The most distinctive residue of this site is a lysine, a positive charge on a loop that also carries three isoleucines or leucines and an aspartate. Beside that loop lies a greasier, strand-built face with a phenylalanine and two tyrosines. Both belong to a DUF4912 domain-containing protein from an unclassified Sulfurimonas; the sequence below may be only one domain of it.

Target sequence: MNLRNKLVLMAVNPNSSFIYWEITDKTVEEFGVDPKNIELLFKLFDEKHHEILEFDSNFALGDYYINHENNHKAIYVKLFLKVGGRLQYILSSNIIKTLDKTIKSSKHSNLIDDGISENLIYTSTLLGGR

The binder was a small helical protein of 89 residues, and the first working design was this one.

Starting binder sequence: SEEEEEEREQARFQAEAFLEFAKADGFPELSEKLRELLNSLEDEEGVEELQQVTSAVLSKLPPEKQKKRLRDAAENYLEYLDEQEAARQ

The lysine is the target's Lys97, with Ile95, Ile96, Leu99 and Asp100 around it; the strand face includes Val8, Met10, Val12, Phe18, Tyr20 and Tyr65. Three binder helices made the contacts. Helix 1 lay along Asn94 to Ile96, helix 3 ran past Lys97 and Val12, and helix 4 covered the strand face, with charged residues reaching the target's Lys6 and Asp63.

Nothing here was measured: the structures were predicted, and each effect was judged by comparing how a structure prediction model scored the interface before and after a change.

## Trial 1: Leu70→Ile/Leu81→Ala

Honestly, the Leu70→Ile/Leu81→Ala mutant looked like a large step backward in the predictions, and the working design stayed as it was. Both mutations fell on helix 4 of the binder. Leu70 sat in the middle of the strand face, against the target's Met10, Val12, Phe18 and Tyr65, while Leu81 only grazed the target's Arg4. The model could not place the double mutant reliably, so its new contacts cannot be read. Leu70 had far more to lose, but isoleucine is also greasy and of similar size, and the pair was never separated. The blame therefore stays shared.

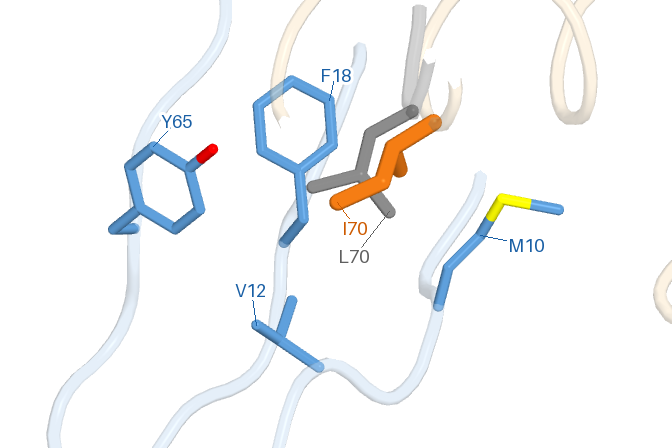
Leu70→Ile on the binder, old side chain in gray and new one in orange, with the target's Met10, Val12, Phe18 and Tyr65 in blue. These views use one predicted model apiece and draw its polar contacts as dashes; the text counts only contacts that most of the models share.

## Trial 2: Glu48→Asp

When Glu48→Asp was modeled, the complex with the target was stabilized, a plain predicted gain, and the mutation was carried forward. Glu48, on helix 3, had packed against the target's Lys97 and formed a salt bridge with it, but its negative charge also lay close to the target's Asp100. Asp48 kept the salt bridge and gave up the packing, and the clash of like charges was no longer seen. A likely reason is that the shorter acid kept the attraction to Lys97 while easing the repulsion from Asp100.

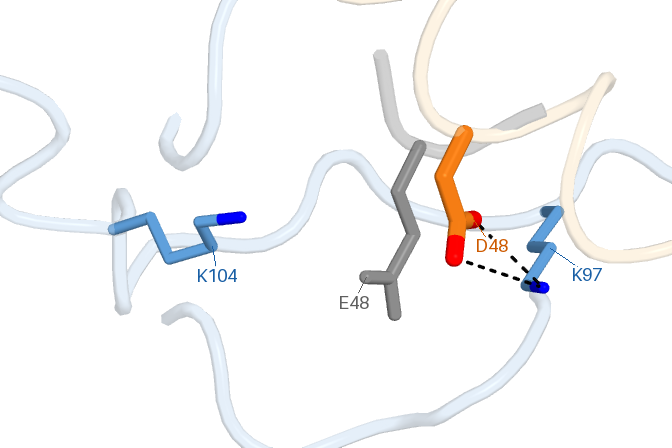
Glu48→Asp on the binder, beside the target's Lys97 and Lys104.

## Trial 3: Gln10→Arg/Ala74→Val

By the model's reckoning, the Gln10→Arg/Ala74→Val variant was a much weaker binder than the working design, and neither mutation was kept. Gln10, on helix 1, had rested on the target's Ile96. Arg10 turned instead to Met10 and Asn94 and hydrogen-bonded to the backbone of Ile95. On helix 4, Val74 touched the same target residues as Ala74 had: Val8, Met10 and Tyr20. The binder also shifted, and its Glu6 lost its packing on Asn94 and Ile95 along with its own hydrogen bond to the Ile95 backbone. Perhaps the larger, charged arginine displaced Glu6, but the extra bulk of valine could equally have contributed.

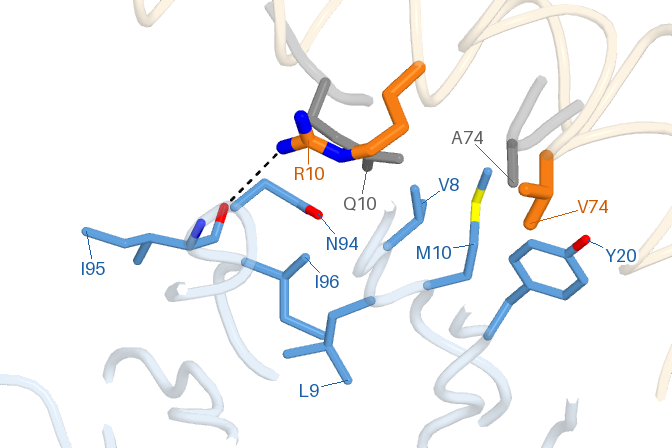
Gln10→Arg and Ala74→Val on the binder, near the target's Val8, Leu9, Met10, Tyr20, Asn94, Ile95 and Ile96.

## Trial 4: Asp48→Tyr/Leu70→Trp

Adding Asp48→Tyr/Leu70→Trp to the binder should have made binding much weaker, according to the model, and the working design was retained. Tyr48 exchanged the salt bridge with the target's Lys97 for simple packing, although the binder's Glu45 picked up a salt bridge to the same lysine. Trp70 kept all of Leu70's contacts on the strand face and added Ala11. Elsewhere the binder's Leu30 and Leu37 reached the target's Gly115 and Leu111, while Glu6 again lost its hold on Asn94 and Ile95. More contact at position 70 did not mean a better prediction, possibly because tryptophan was too bulky there, though this trial alone could not separate the two mutations.

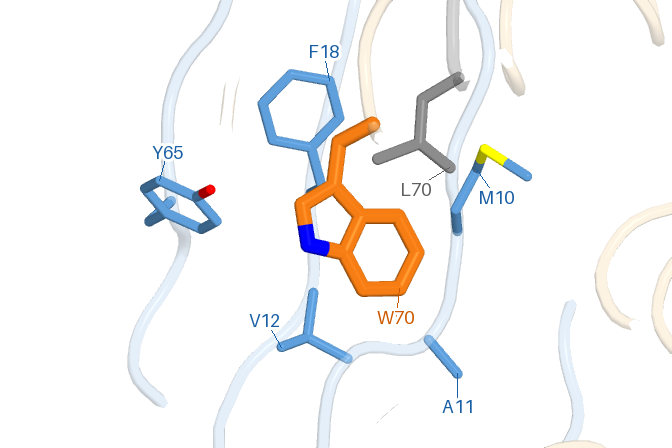
Leu70→Trp on the binder, against the target's Met10, Ala11, Val12, Phe18 and Tyr65.

## Trial 5: Lys67→His

Relative to the working design, Lys67→His strongly weakened the predicted association with the target, and it was dropped. Lys67, on helix 4, packed on the target's Phe18, Asp63 and Tyr65, and in the starting design it had also formed a salt bridge with Asp63. His67 touched the same three residues and made a hydrogen bond to Asp63. The pose moved, however: the binder's Asp82 lost its packing on the target's Arg4, while Gln52 gained Ile112. The likeliest reason is charge, since histidine is mostly neutral near physiological pH and so a poorer partner for an aspartate than lysine is.

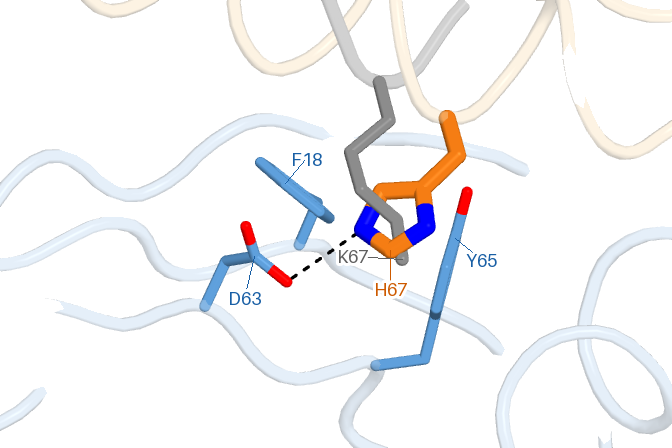
Lys67→His on the binder, with the target's Phe18, Asp63 and Tyr65.

## Trial 6: Asp48→Tyr

Honestly, the Asp48→Tyr mutant looked like a step backward by prediction, a plain one, and Asp48 stayed. Here the tyrosine from trial 4 was tested alone. It again packed on the target's Lys97 without a salt bridge. The binder shifted, losing Glu6's packing on Asn94, Leu58's on Val12 and Lys67's on Phe18, and gaining only a contact between Val53 and the target's Ile112. The simplest inference is that a neutral ring could not replace a negative charge opposite Lys97. Because the loss was smaller than when Leu70→Trp came along, the tryptophan probably did harm of its own.

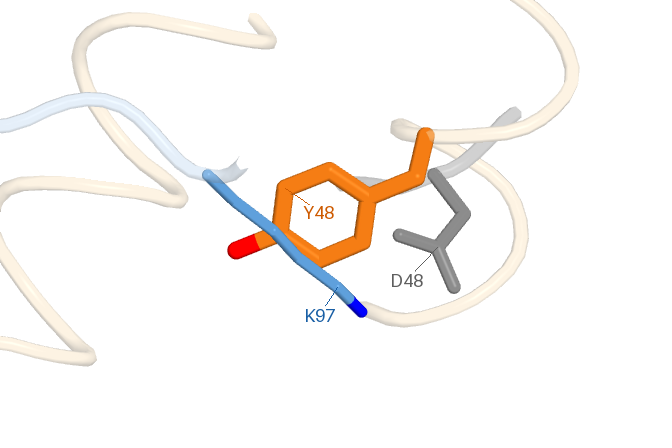
Asp48→Tyr on the binder, facing the target's Lys97.

## Trial 7: Glu6→Ile/Glu75→Lys

When Glu6→Ile/Glu75→Lys was modeled, the complex with the target was strongly destabilized, and both glutamates were kept. Glu6, on helix 1, had packed on the target's Asn94 and Ile95 and hydrogen-bonded to the backbone of Ile95; Ile6 held nothing steadily. Glu75, on helix 4, had paired with the target's Lys6 and hydrogen-bonded to Tyr20, whereas Lys75 kept only the packing on Tyr20. The neighboring Glu7 also came away from Ile95 and Ile96, and Gln14 lost its bond to the Ala11 backbone. Swapping an acid for a base opposite Lys6 would be expected to turn attraction into repulsion, but the share owed to each mutation is unknown.

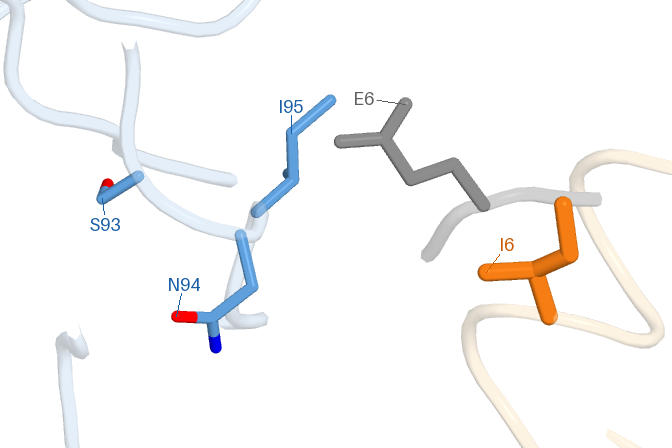
Glu6→Ile on the binder, near the target's Ser93, Asn94 and Ile95.

## Trial 8: Lys67→Phe

By the model's reckoning, the Lys67→Phe variant was a much weaker binder than the working design, so Lys67 stayed. The lysine had packed on the target's Phe18, Asp63 and Tyr65. No dependable placement emerged for the mutant, so what Phe67 touched is unknown. With two aromatic neighbors a phenylalanine might seem welcome, but it carries no charge to offer Asp63. That is the same shortfall suggested for histidine in trial 5, and here it was complete.

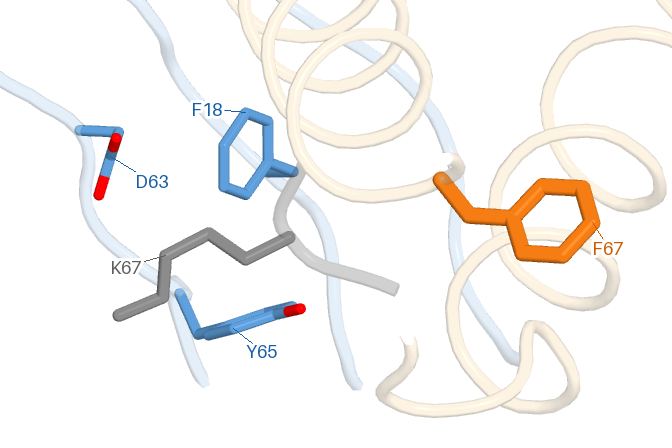
Lys67→Phe on the binder, laid onto the earlier pose beside the target's Phe18, Asp63 and Tyr65.

## Trial 9: Glu6→Leu/Phe13→Ala

Adding Glu6→Leu/Phe13→Ala to the binder should have made binding much weaker, the model indicated, and neither change was adopted. Leu6, like Ile6 before it, found no lasting contact where Glu6 had held Asn94 and the Ile95 backbone. Glu7 then lost its packing on the target's Ile95, Ile96 and Lys97. Phe13, also on helix 1, had no steady target contact before or after mutation, so the interface says nothing about its part. A greasy side chain cannot make glutamate's hydrogen bond, which may explain some of the loss, but both trials at position 6 carried a second mutation.

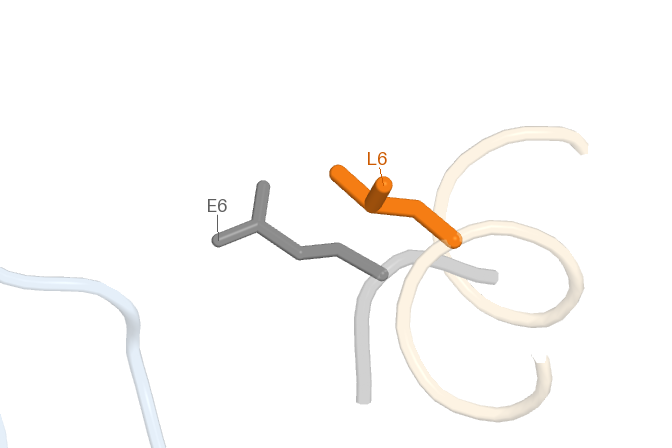
Glu6→Leu on the binder, with no target residue close enough to be drawn.

## Trial 10: Ala56→Arg

Relative to the working design, Ala56→Arg did not appreciably alter the predicted association with the target, and Ala56 was kept. This helix 3 position had no steady contact to begin with, and Arg56 merely brushed the target's Leu111, Ile112 and Ile116. The pose shifted, with gains and losses on both sides. The binder's Leu37 met His108, Val47 met Lys97 and Gln51 met Ala11, but Glu6 lost Ile95, Leu58 lost Val12 and Gln66 lost its hydrogen bond to Tyr65. A charged side chain probably had little to gain from such greasy neighbors.

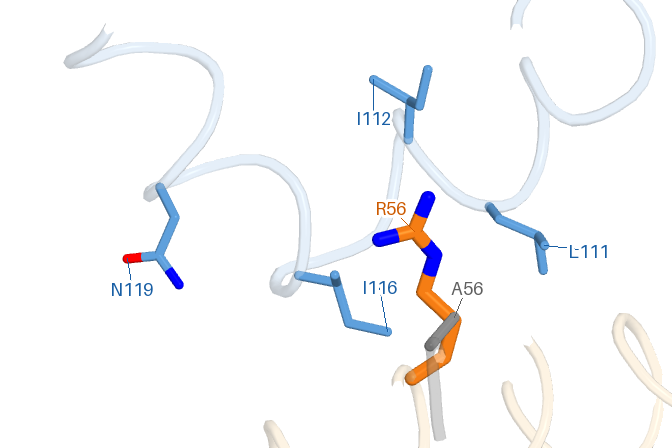
Ala56→Arg on the binder, near the target's Leu111, Ile112, Ile116 and Asn119.

## Trial 11: Ala74→Trp

Honestly, the Ala74→Trp mutant looked like a large step backward in the predictions, and it was not carried forward. Ala74 lay on helix 4 against the target's Val8, Met10 and Tyr20, a close fit for a very small side chain. The model lost confidence in where the mutant docked, so its contacts cannot be compared. Since this was a single mutation, the loss belongs to it, and sheer size is the natural suspect.

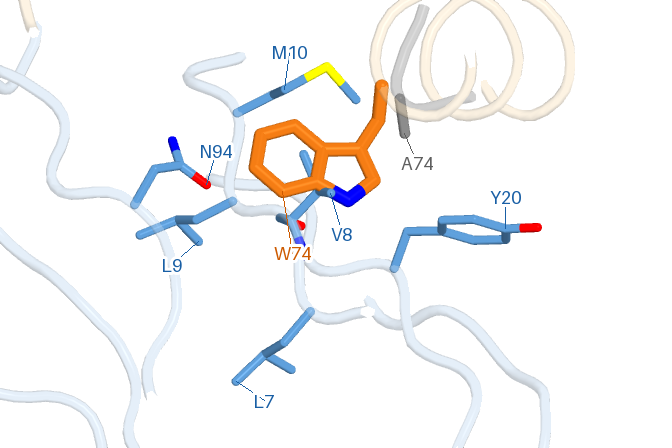
Ala74→Trp on the binder, laid onto the earlier pose near the target's Leu7, Val8, Leu9, Met10, Tyr20 and Asn94.

## Trial 12: Lys60→Thr

When Lys60→Thr was modeled, the complex with the target was strongly destabilized, and Lys60 was retained. The lysine, on helix 3, had bridged to the target's Glu118 in the starting design, but it had no steady contact in the working design, and Thr60 had none either. The pose shifted: the binder's Leu58 lost Val12, while Gln10 gained a hydrogen bond to Asn94. These modest changes do not account for so large a drop.

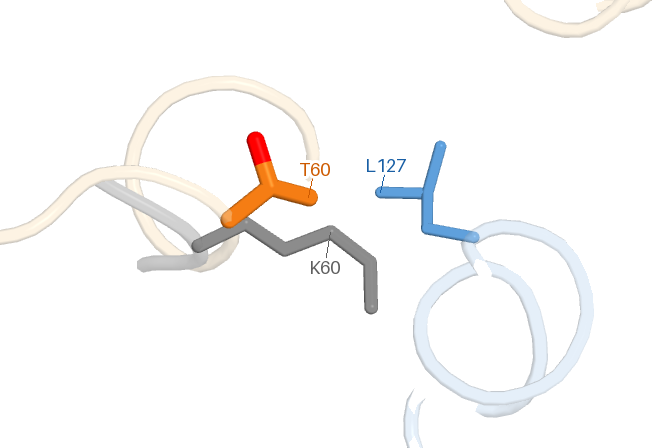
Lys60→Thr on the binder, near the target's Leu127.

## Trial 13: Ala74→Trp/Glu75→Trp

By the model's reckoning, the Ala74→Trp/Glu75→Trp variant was a much weaker binder than the working design, which went on unchanged. Ala74 had its snug place against Val8, Met10 and Tyr20, and Glu75 had its salt bridge with the target's Lys6 and its contacts with Tyr20. The mutant could not be docked with confidence. Tryptophan at 74 had already failed by itself in trial 11, so the result fits that earlier loss and leaves the cost of Trp75 open.

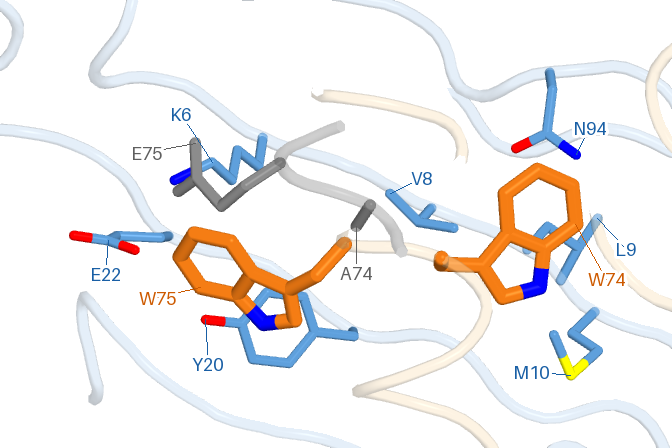
Ala74→Trp and Glu75→Trp on the binder, near the target's Lys6, Val8, Leu9, Met10, Tyr20, Glu22 and Asn94.

## Trial 14: Glu7→Ile/Ala74→Ser

Adding Glu7→Ile/Ala74→Ser to the binder should have made binding tighter, a plain gain by prediction, and both mutations entered the working design. Ile7, on helix 1, packed on the same target residues as Glu7 had: Ile95, Ile96 and Lys97. Ser74 kept Val8 and Tyr20 but let go of Met10. The gain may have come from placing a greasy side chain against two isoleucines. Serine, nearly as small as alanine, was at least tolerated in this pairing, but the two were not tested apart.

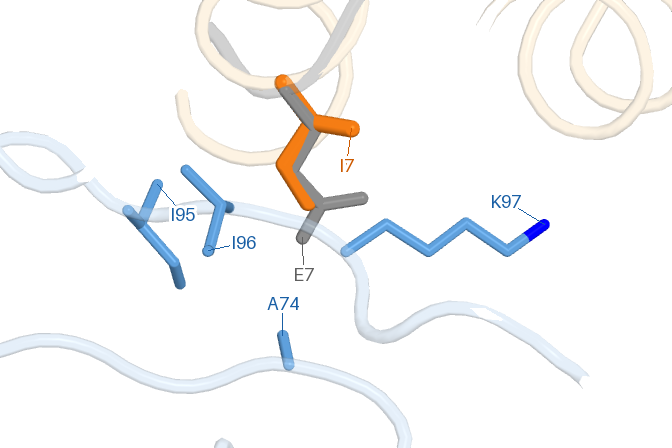
Glu7→Ile on the binder, near the target's Ala74, Ile95, Ile96 and Lys97.

## Trial 15: Gln66→Glu/Tyr77→Phe

Relative to the working design, Gln66→Glu/Tyr77→Phe strongly weakened the predicted association with the target, and both original residues stayed. On helix 4, Gln66 had packed on the target's Tyr65 and hydrogen-bonded to it, and Tyr77 had packed on Asn94. No trustworthy pose came back for the mutant. Glutamate brings a negative charge and phenylalanine loses a hydroxyl, so either polar change could have mattered, and the trial cannot say which.

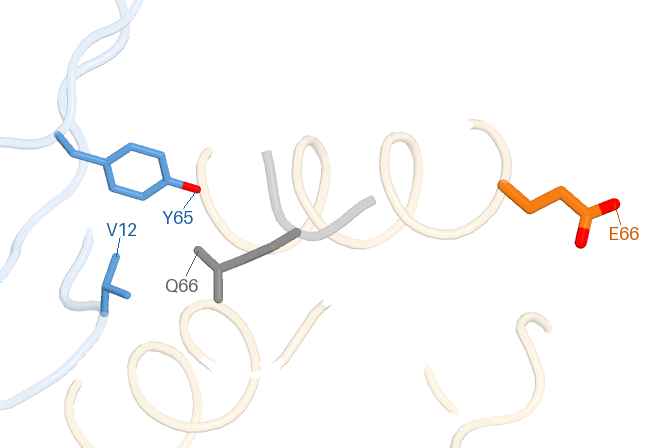
Gln66→Glu on the binder, laid onto the earlier pose near the target's Val12 and Tyr65.

## Trial 16: Glu3→Ala

Honestly, the Glu3→Ala mutant looked like a wash in the predictions, and Glu3 was kept. Near the start of helix 1, Glu3 had packed on the target's Ile95, which Ala3 hardly reached. The binder's Asp82 also lost its packing on Arg4. That so little changed suggests Glu3's contact was worth little.

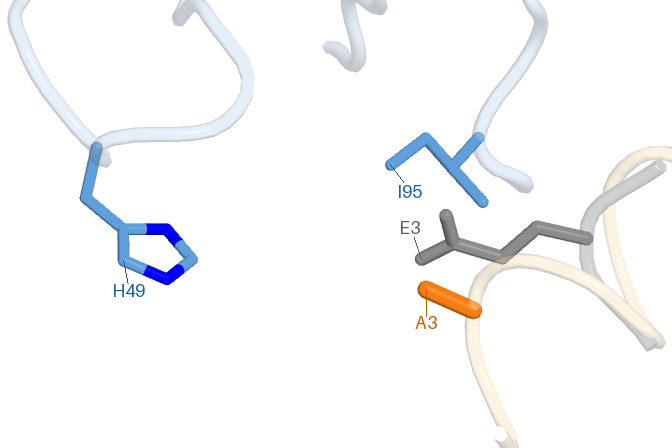
Glu3→Ala on the binder, near the target's His49 and Ile95.

## The resulting design

The best design overall was the one from trial 14, carrying Glu7→Ile, Glu48→Asp and Ala74→Ser. It was predicted to be far better than the starting binder, with a confidently modeled interface. Whether it binds in reality is unknown.

Final binder sequence: SEEEEEIREQARFQAEAFLEFAKADGFPELSEKLRELLNSLEDEEGVDELQQVTSAVLSKLPPEKQKKRLRDASENYLEYLDEQEAARQ

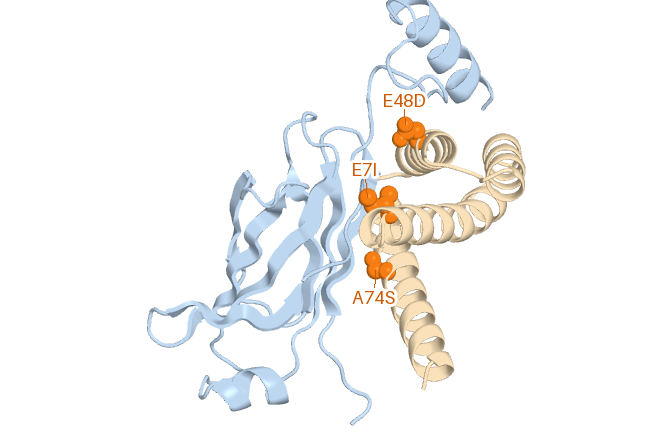
The whole final complex, target in pale blue and binder in pale orange, with the side chains that differ from the start shown as orange spheres.

## What this target wants from a binder

The predictions favor a short acid opposite the target's Lys97: aspartate at binder position 48 did better than glutamate, and tyrosine did worse. They favor lysine at 67, beside Asp63, where both histidine and phenylalanine cost a great deal. At 74, against Val8 and Tyr20, they favor a very small side chain. Tryptophan failed there alone, serine was accepted alongside another change, and valine was in a losing pair.

Other lessons are less certain because mutations came together. Leucine at 70 seems to suit the pocket of Met10, Val12, Phe18 and Tyr65 better than tryptophan, and perhaps better than isoleucine. Glutamate at 6 is best left to hold the Ile95 backbone, and glutamate at 75 to face Lys6. A greasy residue at 7 looks promising against Ile95 and Ile96. Gln66 and Tyr77 should not be changed together.

Positions 3 and 56 appear to matter little, whereas Lys60 should be left alone even though its contacts do not show why. Gln14, Gln51 and Ser55, which hydrogen-bond to the target's backbone, were never mutated, so their worth is still untested. Above all, the predictions advise against bulk at 74, against losing the charges that face Lys97 and Asp63, and against counting contacts as proof of a better fit.